User: The target is the phosphate ABC transporter substrate-binding protein of Catenovulum maritimum. How does this antibody Fv sit on it?

Starting design: VH: EVQLQESGPSLVKPSQTLSLTCSVTGDSSSSLALSWIRKFPGNKLEYMGYIFKKGNTHYHPSLKSRISITRDTSKNQYYLQLNSVTTEDTATYYCARAFDFYWGQGTSVTVSS VL: DIVLTQSPATLSVTPGDSVSLSCRASQSVTIMLHWYQQKSHESPRLLIKYINQLASGIPSRFSGSGSGTDFTLSINSVETEDFGMYFCQQSISENYTFGGGTKLEIK

Target, possibly a single domain: MIVNKNNPISSMSKQEIIYIYTGRLMAFSNGEQAQPIDLYDGSQEKATFYKITTGKRLSQINSYWAKLSFTGRLKPPLALETQQAAVEYVVNNANAIAYIDEKYLTDDVKVVFRLDS

Here is the predicted structure of the unmutated complex.
Amino acid sequence: MIVNKNNPISSMSKQEIIYIYTGRLMAFSNGEQAQPIDLYDGSQEKATFYKITTGKRLSQINSYWAKLSFTGRLKPPLALETQQAAVEYVVNNANAIAYIDEKYLTDDVKVVFRLDS
Amino acid sequence: EVQLQESGPSLVKPSQTLSLTCSVTGDSSSSLALSWIRKFPGNKLEYMGYIFKKGNTHYHPSLKSRISITRDTSKNQYYLQLNSVTTEDTATYYCARAFDFYWGQGTSVTVSS
Amino acid sequence: DIVLTQSPATLSVTPGDSVSLSCRASQSVTIMLHWYQQKSHESPRLLIKYINQLASGIPSRFSGSGSGTDFTLSINSVETEDFGMYFCQQSISENYTFGGGTKLEIK
């Protein structure tokens, strides 16, 4: 998990990440608004992220958001096509958080959580 | 403050390999995601590809058979090679930082007999 | 590839006029749409990133708007230094593309 280099948050718990990505939290622990970044459904990284964090398959995550989107009260994460686009957005947006493969790391982002397994 | 400077030959013959260098100075970071872009006569811009900190690359599919982007981290230099050039490869070539939207000065390349 | 269609191709104005430049994408680029200015014999310069975020050092007379597939760059009270080429660019796809450009010239 990466955030903007200038984001004062230096680490995050798995539970905070789950809450932000499911719309249960709208902010980082310091009160600043959080913008979660997602990948397109065909992404193996997306499937791995949600399996490790929530234990759910992508179909279950999509059903969760389909229900919430009908109410109009919560918005799913911003979906980008590629990890390159996710890194670009995080570099340029102070409130962004994203998941990426380590090979896409640059010095302009900060790692706040590492997905194991 | 980052400075990007492209260098290389201004004239290349058809069927040869175009080789360009991007020199990066003033960067406090030793690793960048760096891209190559070219501007054709008539003001058409084409994004050619990029290289990440770990050396992983992405190339535009139309160039994938002919293009190579590499780097030398000890020299803070990035390289573009384009094989089997034709007159249609005549353009101004730029290197740019992929995520800062900051472009170098550009170098003009003509492919001619 | 995602095609970005800019219109008009050329826009002739008098300094002090306000103008709008259009960029239309062949498919949604979400918010991943940026605007560049390029003057003769210069490198492209970022004006606006992510539709409406003014880049560092860019005068407030420049603004961006739009969503999804239709985007607009607006220049309020054009100055003589604003004449040149304007390009939109998308970064939603790793095959980045640029629009064909709009030339802003003195009437």
């Amino acid at each position: 998990m990466i955030v903007n280099k200038n984001n004062p948050i230096s680490s995050m718990s798995k539970q905070e990440i789950i809450y932000i990505y499911t719309g249960r939290l709208m902010a980082f622990s310091n009160g600043e608004q959080a913008q979660p970044i997602d990948l397109y459904d065909g992404s193996q990284e997306k499937a791995t992220f949600y399996k490790i964090t929530t234990g759910k398959r992508l179909s279950q995550i999509n059903s969760y958001w389909a229900k919430l989107s009908f109410t109009g009260r919560l918005k799913p994460p911003l979906a980008l096509e590629t990890q390159q686009a996710a890194v670009e957005y995080v570099v340029n947006n102070a409130n962004a958080i994203a998941y990426i493969d380590e090979k896409y790391l640059t010095d302009d982002v900060k790692v706040v959580f590492r997905l194991d397994s | 403050e980052v400075q990007l400077q492209e260098s290389g030959p201004s004239l290349v013959k058809p069927s040869q390999t175009l080789s360009l260098t991007c020199s990066v100075t003033g960067d406090s970071s030793s690793s960048l995601a760096l891209s190559w872009i070219r501007k054709f006569p008539g003001n058409k811009l084409e994004y050619m590809g990029y290289i990440f900190k770990k050396g992983n690359t992405h190339y535009h599919p139309s160039l994938k058979s002919r293009i190579s982007i590499t780097r030398d981290t000890s020299k803070n230099q990035y390289y573009l090679q384009l094989n089997s050039v034709t007159t249609e490869d005549t353009a101004t070539y730029y290197c740019a930082r992929a995520f800062d939207f900051y472009w170098g000065q550009g170098t003009s390349v003509t492919v001619s007999s | 590839d995602i095609v970005l269609t800019q219109s008009p191709a050329t826009l002739s104005v008098t300094p002090g006029d306000s103008v709008s430049l259009s960029c239309r994408a062949s498919q949604s680029v979400t918010i991943m749409l940026h605007w560049y200015q390029q003057k003769s014999h210069e490198s492209p310069r970022l004006l606006i990133k992510y539709i409406n975020q003014l880049a560092s050092g860019i005068p407030s007379r420049f603004s961006g708007s739009g969503s999804g597939t239709d985007f607009t760059l607006s220049i309020n009270s054009v100055e003589t230094e604003d004449f040149g080429m304007y390009f939109c660019q998308q970064s939603i796809s790793e095959n980045y593309t640029f629009g064909g450009g709009t030339k802003l010239e003195i009437k």

Expert: Heavy-chain F99 and light-chain Y50 lie against the target helix running from Q84 to N92. Nearby, heavy-chain K53, K54 and R97 form salt bridges with target D107, E102 and D108, respectively. Numbering is sequential along each chain, not by an antibody scheme. All structures and binding effects here are predictions, with no binder made or measured.

User: Heavy-chain L32 has no stable target contact. Does L32N raise, lower or preserve binding?

Expert: It raises predicted binding and enters the working design. The asparagine hydrogen-bonds to target D108, although heavy-chain K54 loses its salt bridge. An amide probably suits this acidic patch better than a hydrocarbon.

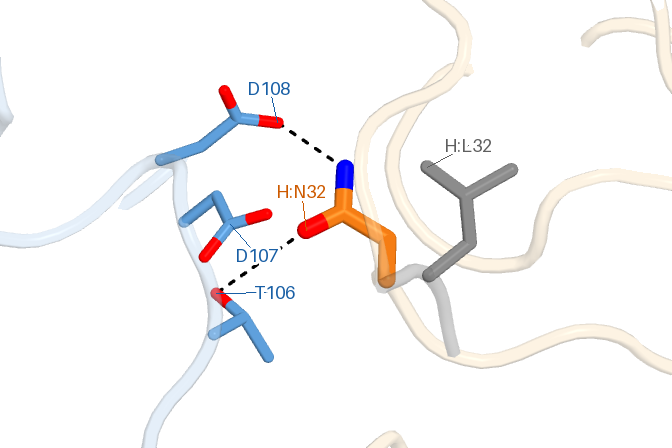
Heavy-chain L32N, with the old side chain gray, the new one orange, and target T106, D107 and D108 blue. Only one of the repeated predictions is pictured each time, with dashes for its possible hydrogen bonds; the text goes by what most predictions agree on, which may be fewer bonds.

User: Heavy-chain F101 rests against target E88. How does F101H look?

Expert: Very poor: predicted binding deteriorates sharply, so phenylalanine stays. The variant cannot be placed reliably on the target, leaving no contacts to interpret. The smaller, more polar ring may support CDR-H3 less well.

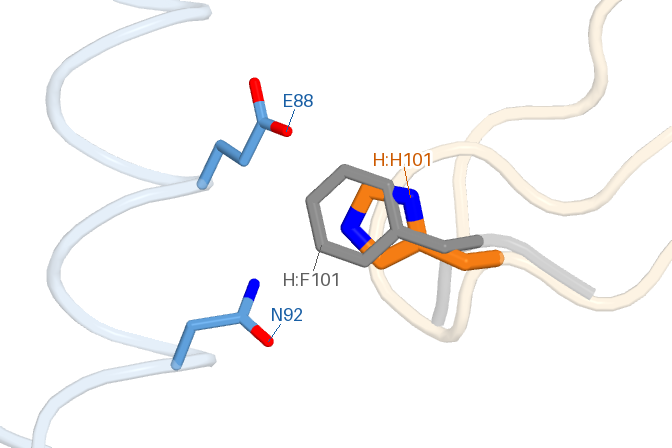
Heavy-chain F101H with target E88 and N92.

User: Heavy-chain S29 makes no lasting contact, while light-chain I92 touches target L80 and E81. Do S29V and I92N together make the binder stick better?

Expert: Yes, modelled binding improves, and both carry forward. The valine stays unengaged, while the asparagine hydrogen-bonds to target E81. Heavy-chain K54 regains its salt bridge and heavy-chain N56 bonds to the target K103 backbone, though some contacts with target Q84 disappear. A polar partner for the glutamate plausibly helps, but neither substitution is isolated.

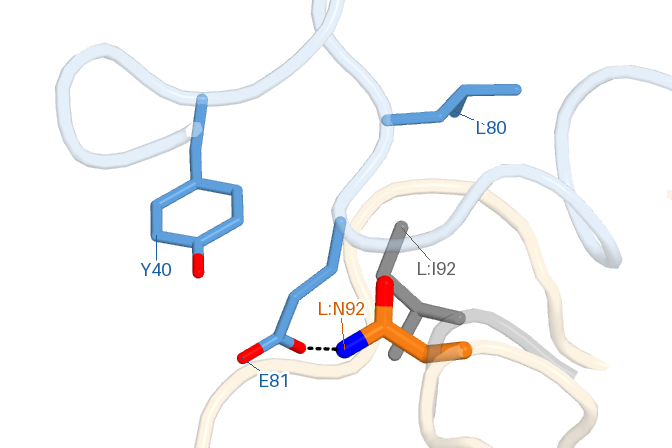
Light-chain I92N with target Y40, L80 and E81.

User: Heavy-chain S31 touches target D107, sharing a backbone-to-backbone hydrogen bond, and light-chain I31 meets target Y89. Which way does binding move with heavy-chain S31R plus light-chain I31W?

Expert: Down, in the prediction, so neither is kept. Arginine retains serine's contacts. Tryptophan reaches target L78 and L80 as well as Y89, but light-chain M32 loses touch with target E88. The bulky ring may displace its neighbour, though this round cannot separate the substitutions.

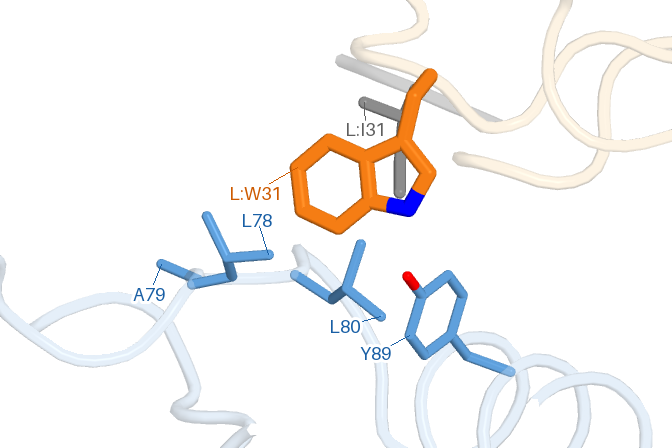
Light-chain I31W with target L78, A79, L80 and Y89.

User: Light-chain Y50 lies against target E88, Y89 and N92, hydrogen-bonding to E88 and N92. How does Y50K look alongside light-chain I31V, at the position touching target Y89?

Expert: Poor; computed binding weakens, and the pair is dropped. Valine keeps its contact. Lysine touches target Y89 and bonds to target N93 and the N92 backbone, but abandons E88, while light-chain Q53 loses its bond to target N93. Losing tyrosine's hold on the helix is the likelier cause.

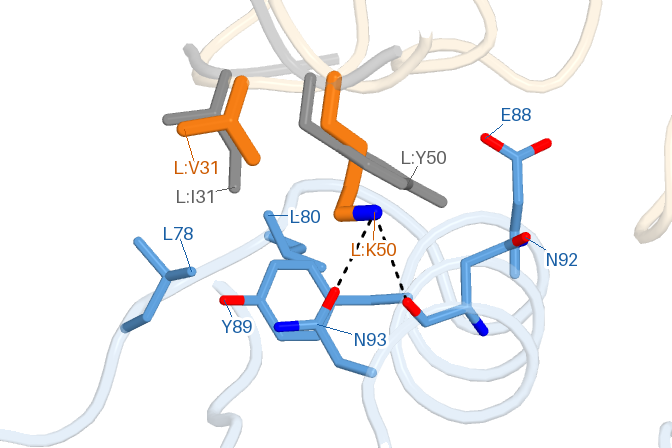
Light-chain Y50K and I31V with target L78, L80, E88, Y89, N92 and N93.

User: Heavy-chain K53 runs along target L105, T106 and D107, forming a salt bridge with the aspartate. Does K53R tighten binding?

Expert: No, predicted binding stays roughly where it is, and lysine remains. Arginine keeps the bridge and still touches target L105 and T106, so either positive side chain seems adequate.

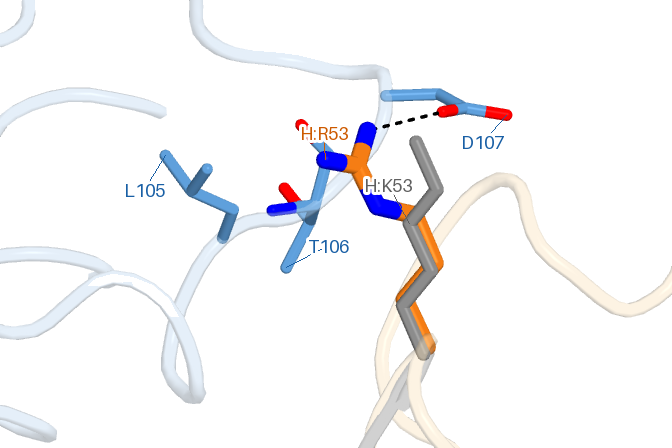
Heavy-chain K53R with target L105, T106 and D107.

User: Heavy-chain F52 contacts target Q84 and Y104. Does F52S raise, lower or preserve binding?

Expert: It lowers modelled binding and is set aside. Serine only grazes target K103, and heavy-chain K54 loses its salt bridge. Heavy-chain F99 and light-chain Y96 pick up contacts with target Q84, but these apparently cannot replace the ring's broad surface.

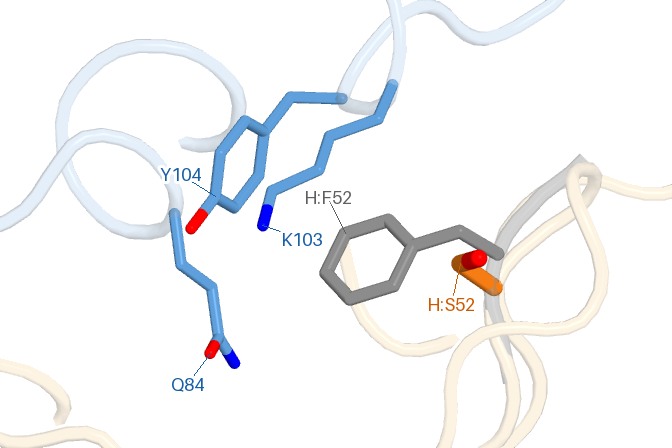
Heavy-chain F52S with target Q84, K103 and Y104.

User: Light-chain T30 just brushes target A79 and L80. How does T30S look?

Expert: Promising: predicted binding improves, and it joins the working design. Serine hydrogen-bonds to the target A79 backbone. Light-chain N92 also settles against target E81, trading its bond to that side chain for bonds to the E81 backbone and target Y40. Removing threonine's methyl may let the loop sit closer.

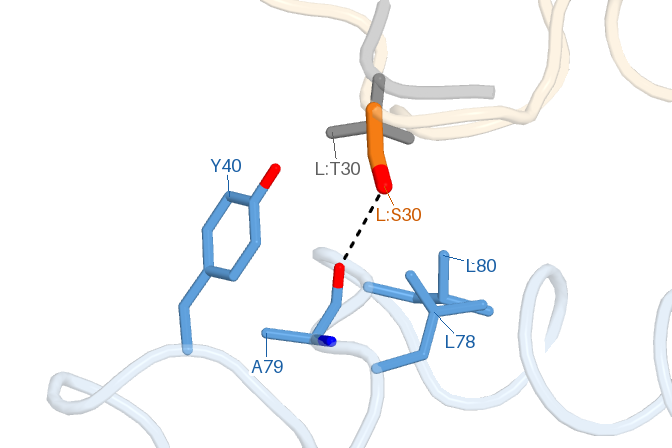
Light-chain T30S with target Y40, L78, A79 and L80.

User: Heavy-chain S31 still touches target D107 and bonds to its backbone. Does S31R alone make the binder stick better?

Expert: No, computed binding is about the same, so serine stays. Arginine adds a salt bridge to target D107 while heavy-chain K54 loses its own, perhaps an even trade. This points toward tryptophan as the trouble in the earlier pairing, although the working design has since changed.

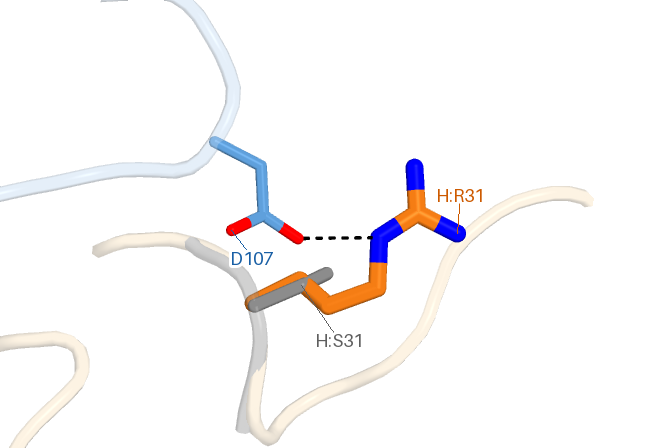
Heavy-chain S31R with target D107.

User: Heavy-chain K53 touches target T106 and pairs with D107, while light-chain Y96 skims target Q84 and E88. Do K53R and Y96L together raise, lower or preserve binding?

Expert: They preserve predicted binding, and neither is adopted. Arginine keeps lysine's contacts and adds target L105, while leucine finds no consistent partner. The tyrosine's glancing contacts probably contribute little.

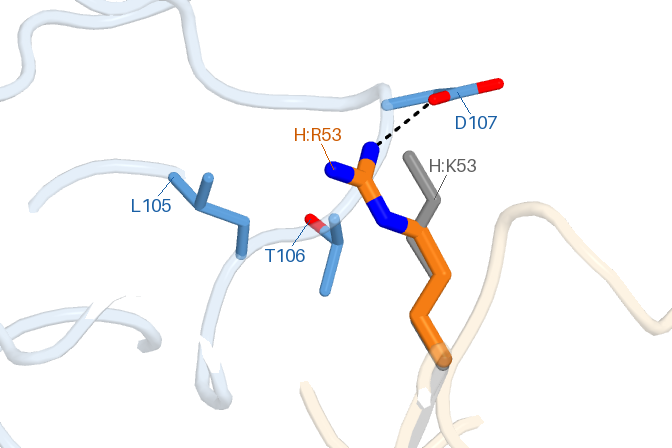
Heavy-chain K53R beside target L105, T106 and D107.

User: Light-chain Y50 bonds to target E88 and N92 and leans on Y89, while light-chain S93 grazes target E81 and T82. How does Y50K with S93E look?

Expert: Very poor; modelled binding falls steeply, and both are discarded. No dependable bound arrangement emerges, so contacts cannot explain it. Both rounds containing Y50K fare badly, suggesting the tyrosine matters, and a glutamate near target E81 could add repulsion.

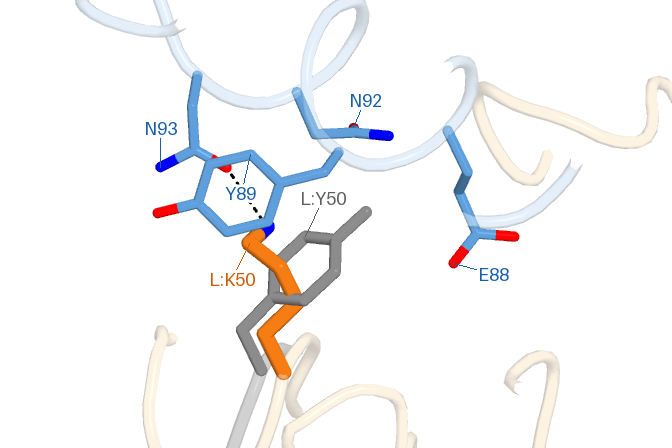
Light-chain Y50K with target E88, Y89, N92 and N93.

User: Heavy-chain D100 sits close to another negative charge, target D108. Does D100K strengthen binding?

Expert: No, predicted binding hardly moves, and aspartate remains. Lysine forms a salt bridge with target D108 and touches V91, and heavy-chain S31 gains a bond to target D107. However, heavy-chain N32 loses its bond to target D108, as does light-chain K49 to target N92. The gains and losses may cancel.

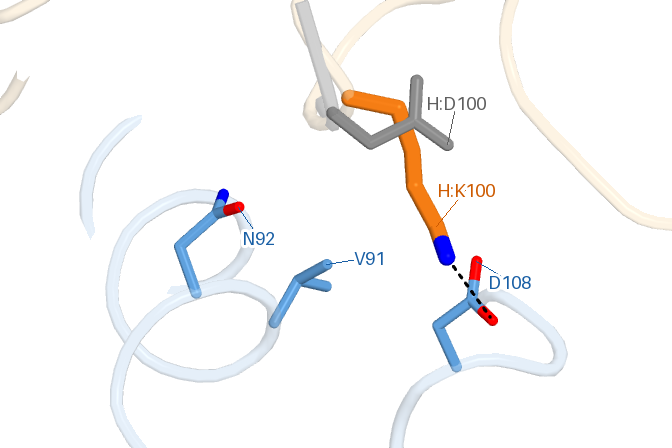
Heavy-chain D100K with target V91, N92 and D108.

User: Heavy-chain S31 holds target D107, and light-chain I31 now touches target L78 and Y89. Which way does binding move with heavy-chain S31R plus light-chain I31V?

Expert: It is expected to hold level, so the working design stands. Valine keeps both contacts, suggesting a slightly smaller hydrophobic residue fits. Arginine bridges to target D107, possibly offset by heavy-chain N32 losing its bond to target D108.

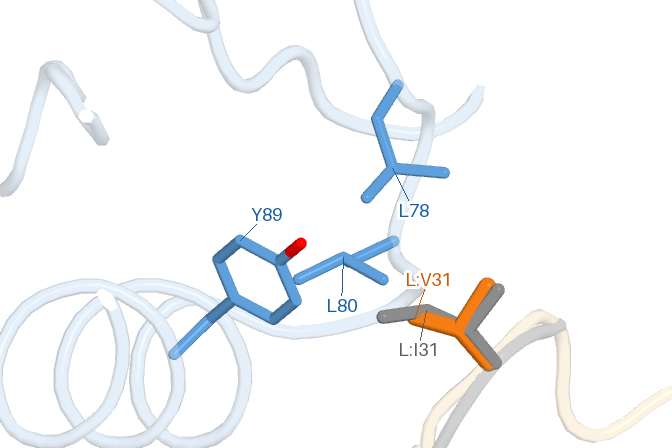
Light-chain I31V with target L78, L80 and Y89.

User: How does heavy-chain K53R look with light-chain I31V? The lysine meets target T106 and D107, and the isoleucine target L78 and Y89.

Expert: Unremarkable, with computed binding essentially unchanged and neither retained. Those contacts persist, arginine bonds to the target L105 backbone, and heavy-chain S31 gains a bond to target D107. Heavy-chain N32 again loses its bond, so the loops seem merely to exchange interactions.

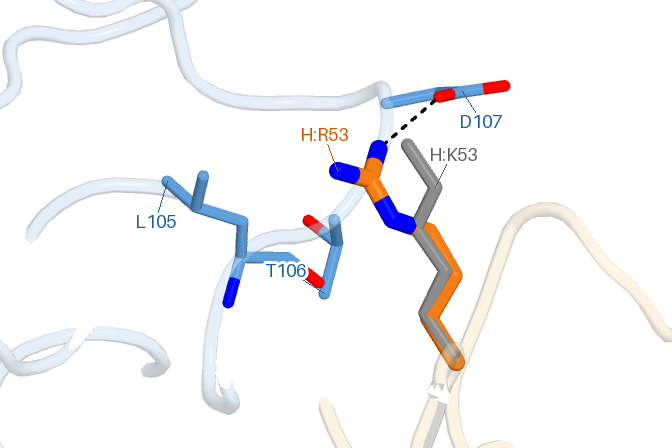
Heavy-chain K53R near target L105, T106 and D107.

User: Does heavy-chain S31H, where serine lies against target D107, make the binder stick better?

Expert: No, predicted binding stays about level, and serine is kept. Histidine preserves the backbone bond and adds a side-chain hydrogen bond to target D107. Heavy-chain N32 lets go of target D108, which may offset the gain.

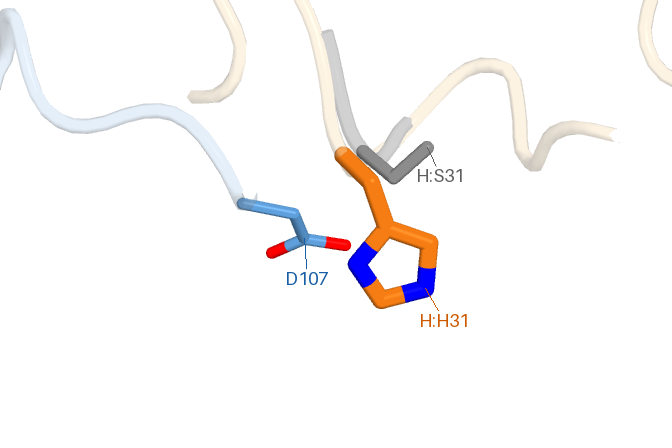
Heavy-chain S31H with target D107.

User: Heavy-chain F99 nestles among target Q84, V87, E88, V91 and T106, its backbone bonding to target N92. Does F99I raise, lower or preserve binding?

Expert: It lowers modelled binding, so phenylalanine stays. Isoleucine keeps the backbone bond but no longer reaches target Q84 or T106, and heavy-chain F101 loses target E88. Heavy-chain S31 gains a bond to target D107, apparently too little to compensate for a side chain that cannot span this site.

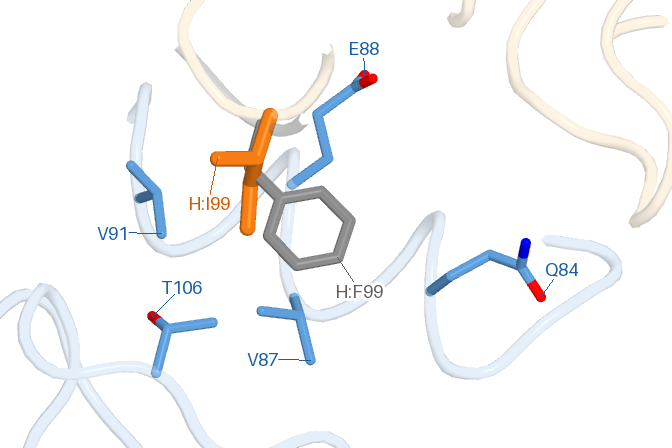
Heavy-chain F99I with target Q84, V87, E88, V91 and T106.

User: How does heavy-chain S31Y look, given serine's close contact and backbone bond with target D107?

Expert: Unremarkable: predicted binding is much the same, and it is not adopted. Tyrosine bonds to target D107 only through its own backbone, which fits the idea that the main chain does most of the work here.

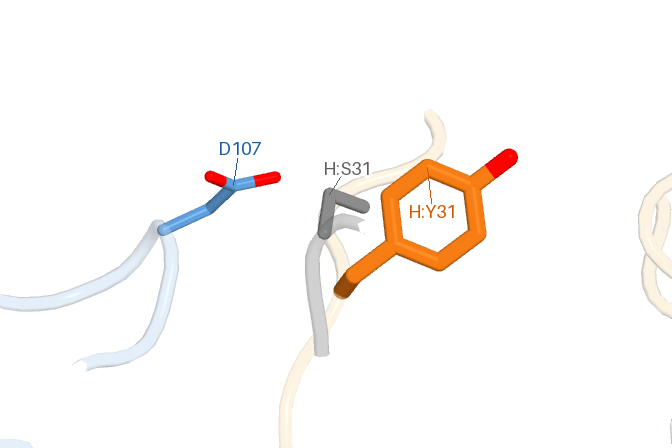
Heavy-chain S31Y with target D107.

User: Which design is best overall?

Expert: The one carrying heavy-chain S29V and L32N with light-chain T30S and I92N. Its predicted binding is far better than the starting design's, with moderate confidence in the modelled interface.

Final design: VH: EVQLQESGPSLVKPSQTLSLTCSVTGDSVSSNALSWIRKFPGNKLEYMGYIFKKGNTHYHPSLKSRISITRDTSKNQYYLQLNSVTTEDTATYYCARAFDFYWGQGTSVTVSS VL: DIVLTQSPATLSVTPGDSVSLSCRASQSVSIMLHWYQQKSHESPRLLIKYINQLASGIPSRFSGSGSGTDFTLSINSVETEDFGMYFCQQSNSENYTFGGGTKLEIK

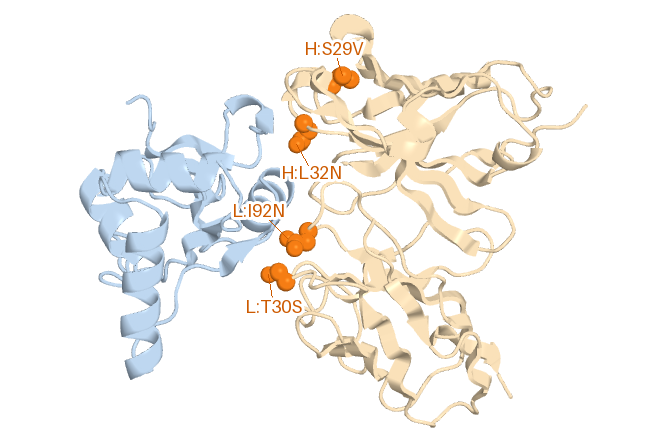
The whole final complex, with the target pale blue, the binder pale orange, and side chains that differ from the start as orange spheres.

User: What does this target want from a binder?

Expert: The predictions favor aromatic side chains against the target's Q84 to N92 helix, at heavy-chain F52, F99 and F101 and, judging from paired substitutions, light-chain Y50. Around them, they favor small hydrogen-bonding residues: heavy-chain N32 for target D108, light-chain S30 for the target A79 backbone, and probably light-chain N92 for target Y40 and E81, though its effect is not separated from heavy-chain S29V.

Heavy-chain K53, K54 and R97 already pair with the target's acidic patch, and extra positive charge nearby brings no predicted gain. Heavy-chain position 31 accepts varied side chains, all keeping the backbone bond, while light-chain position 31 seems best suited to isoleucine or valine. The predictions argue against tryptophan there, against replacing the central aromatics, and against counting on a new polar contact that costs an existing one.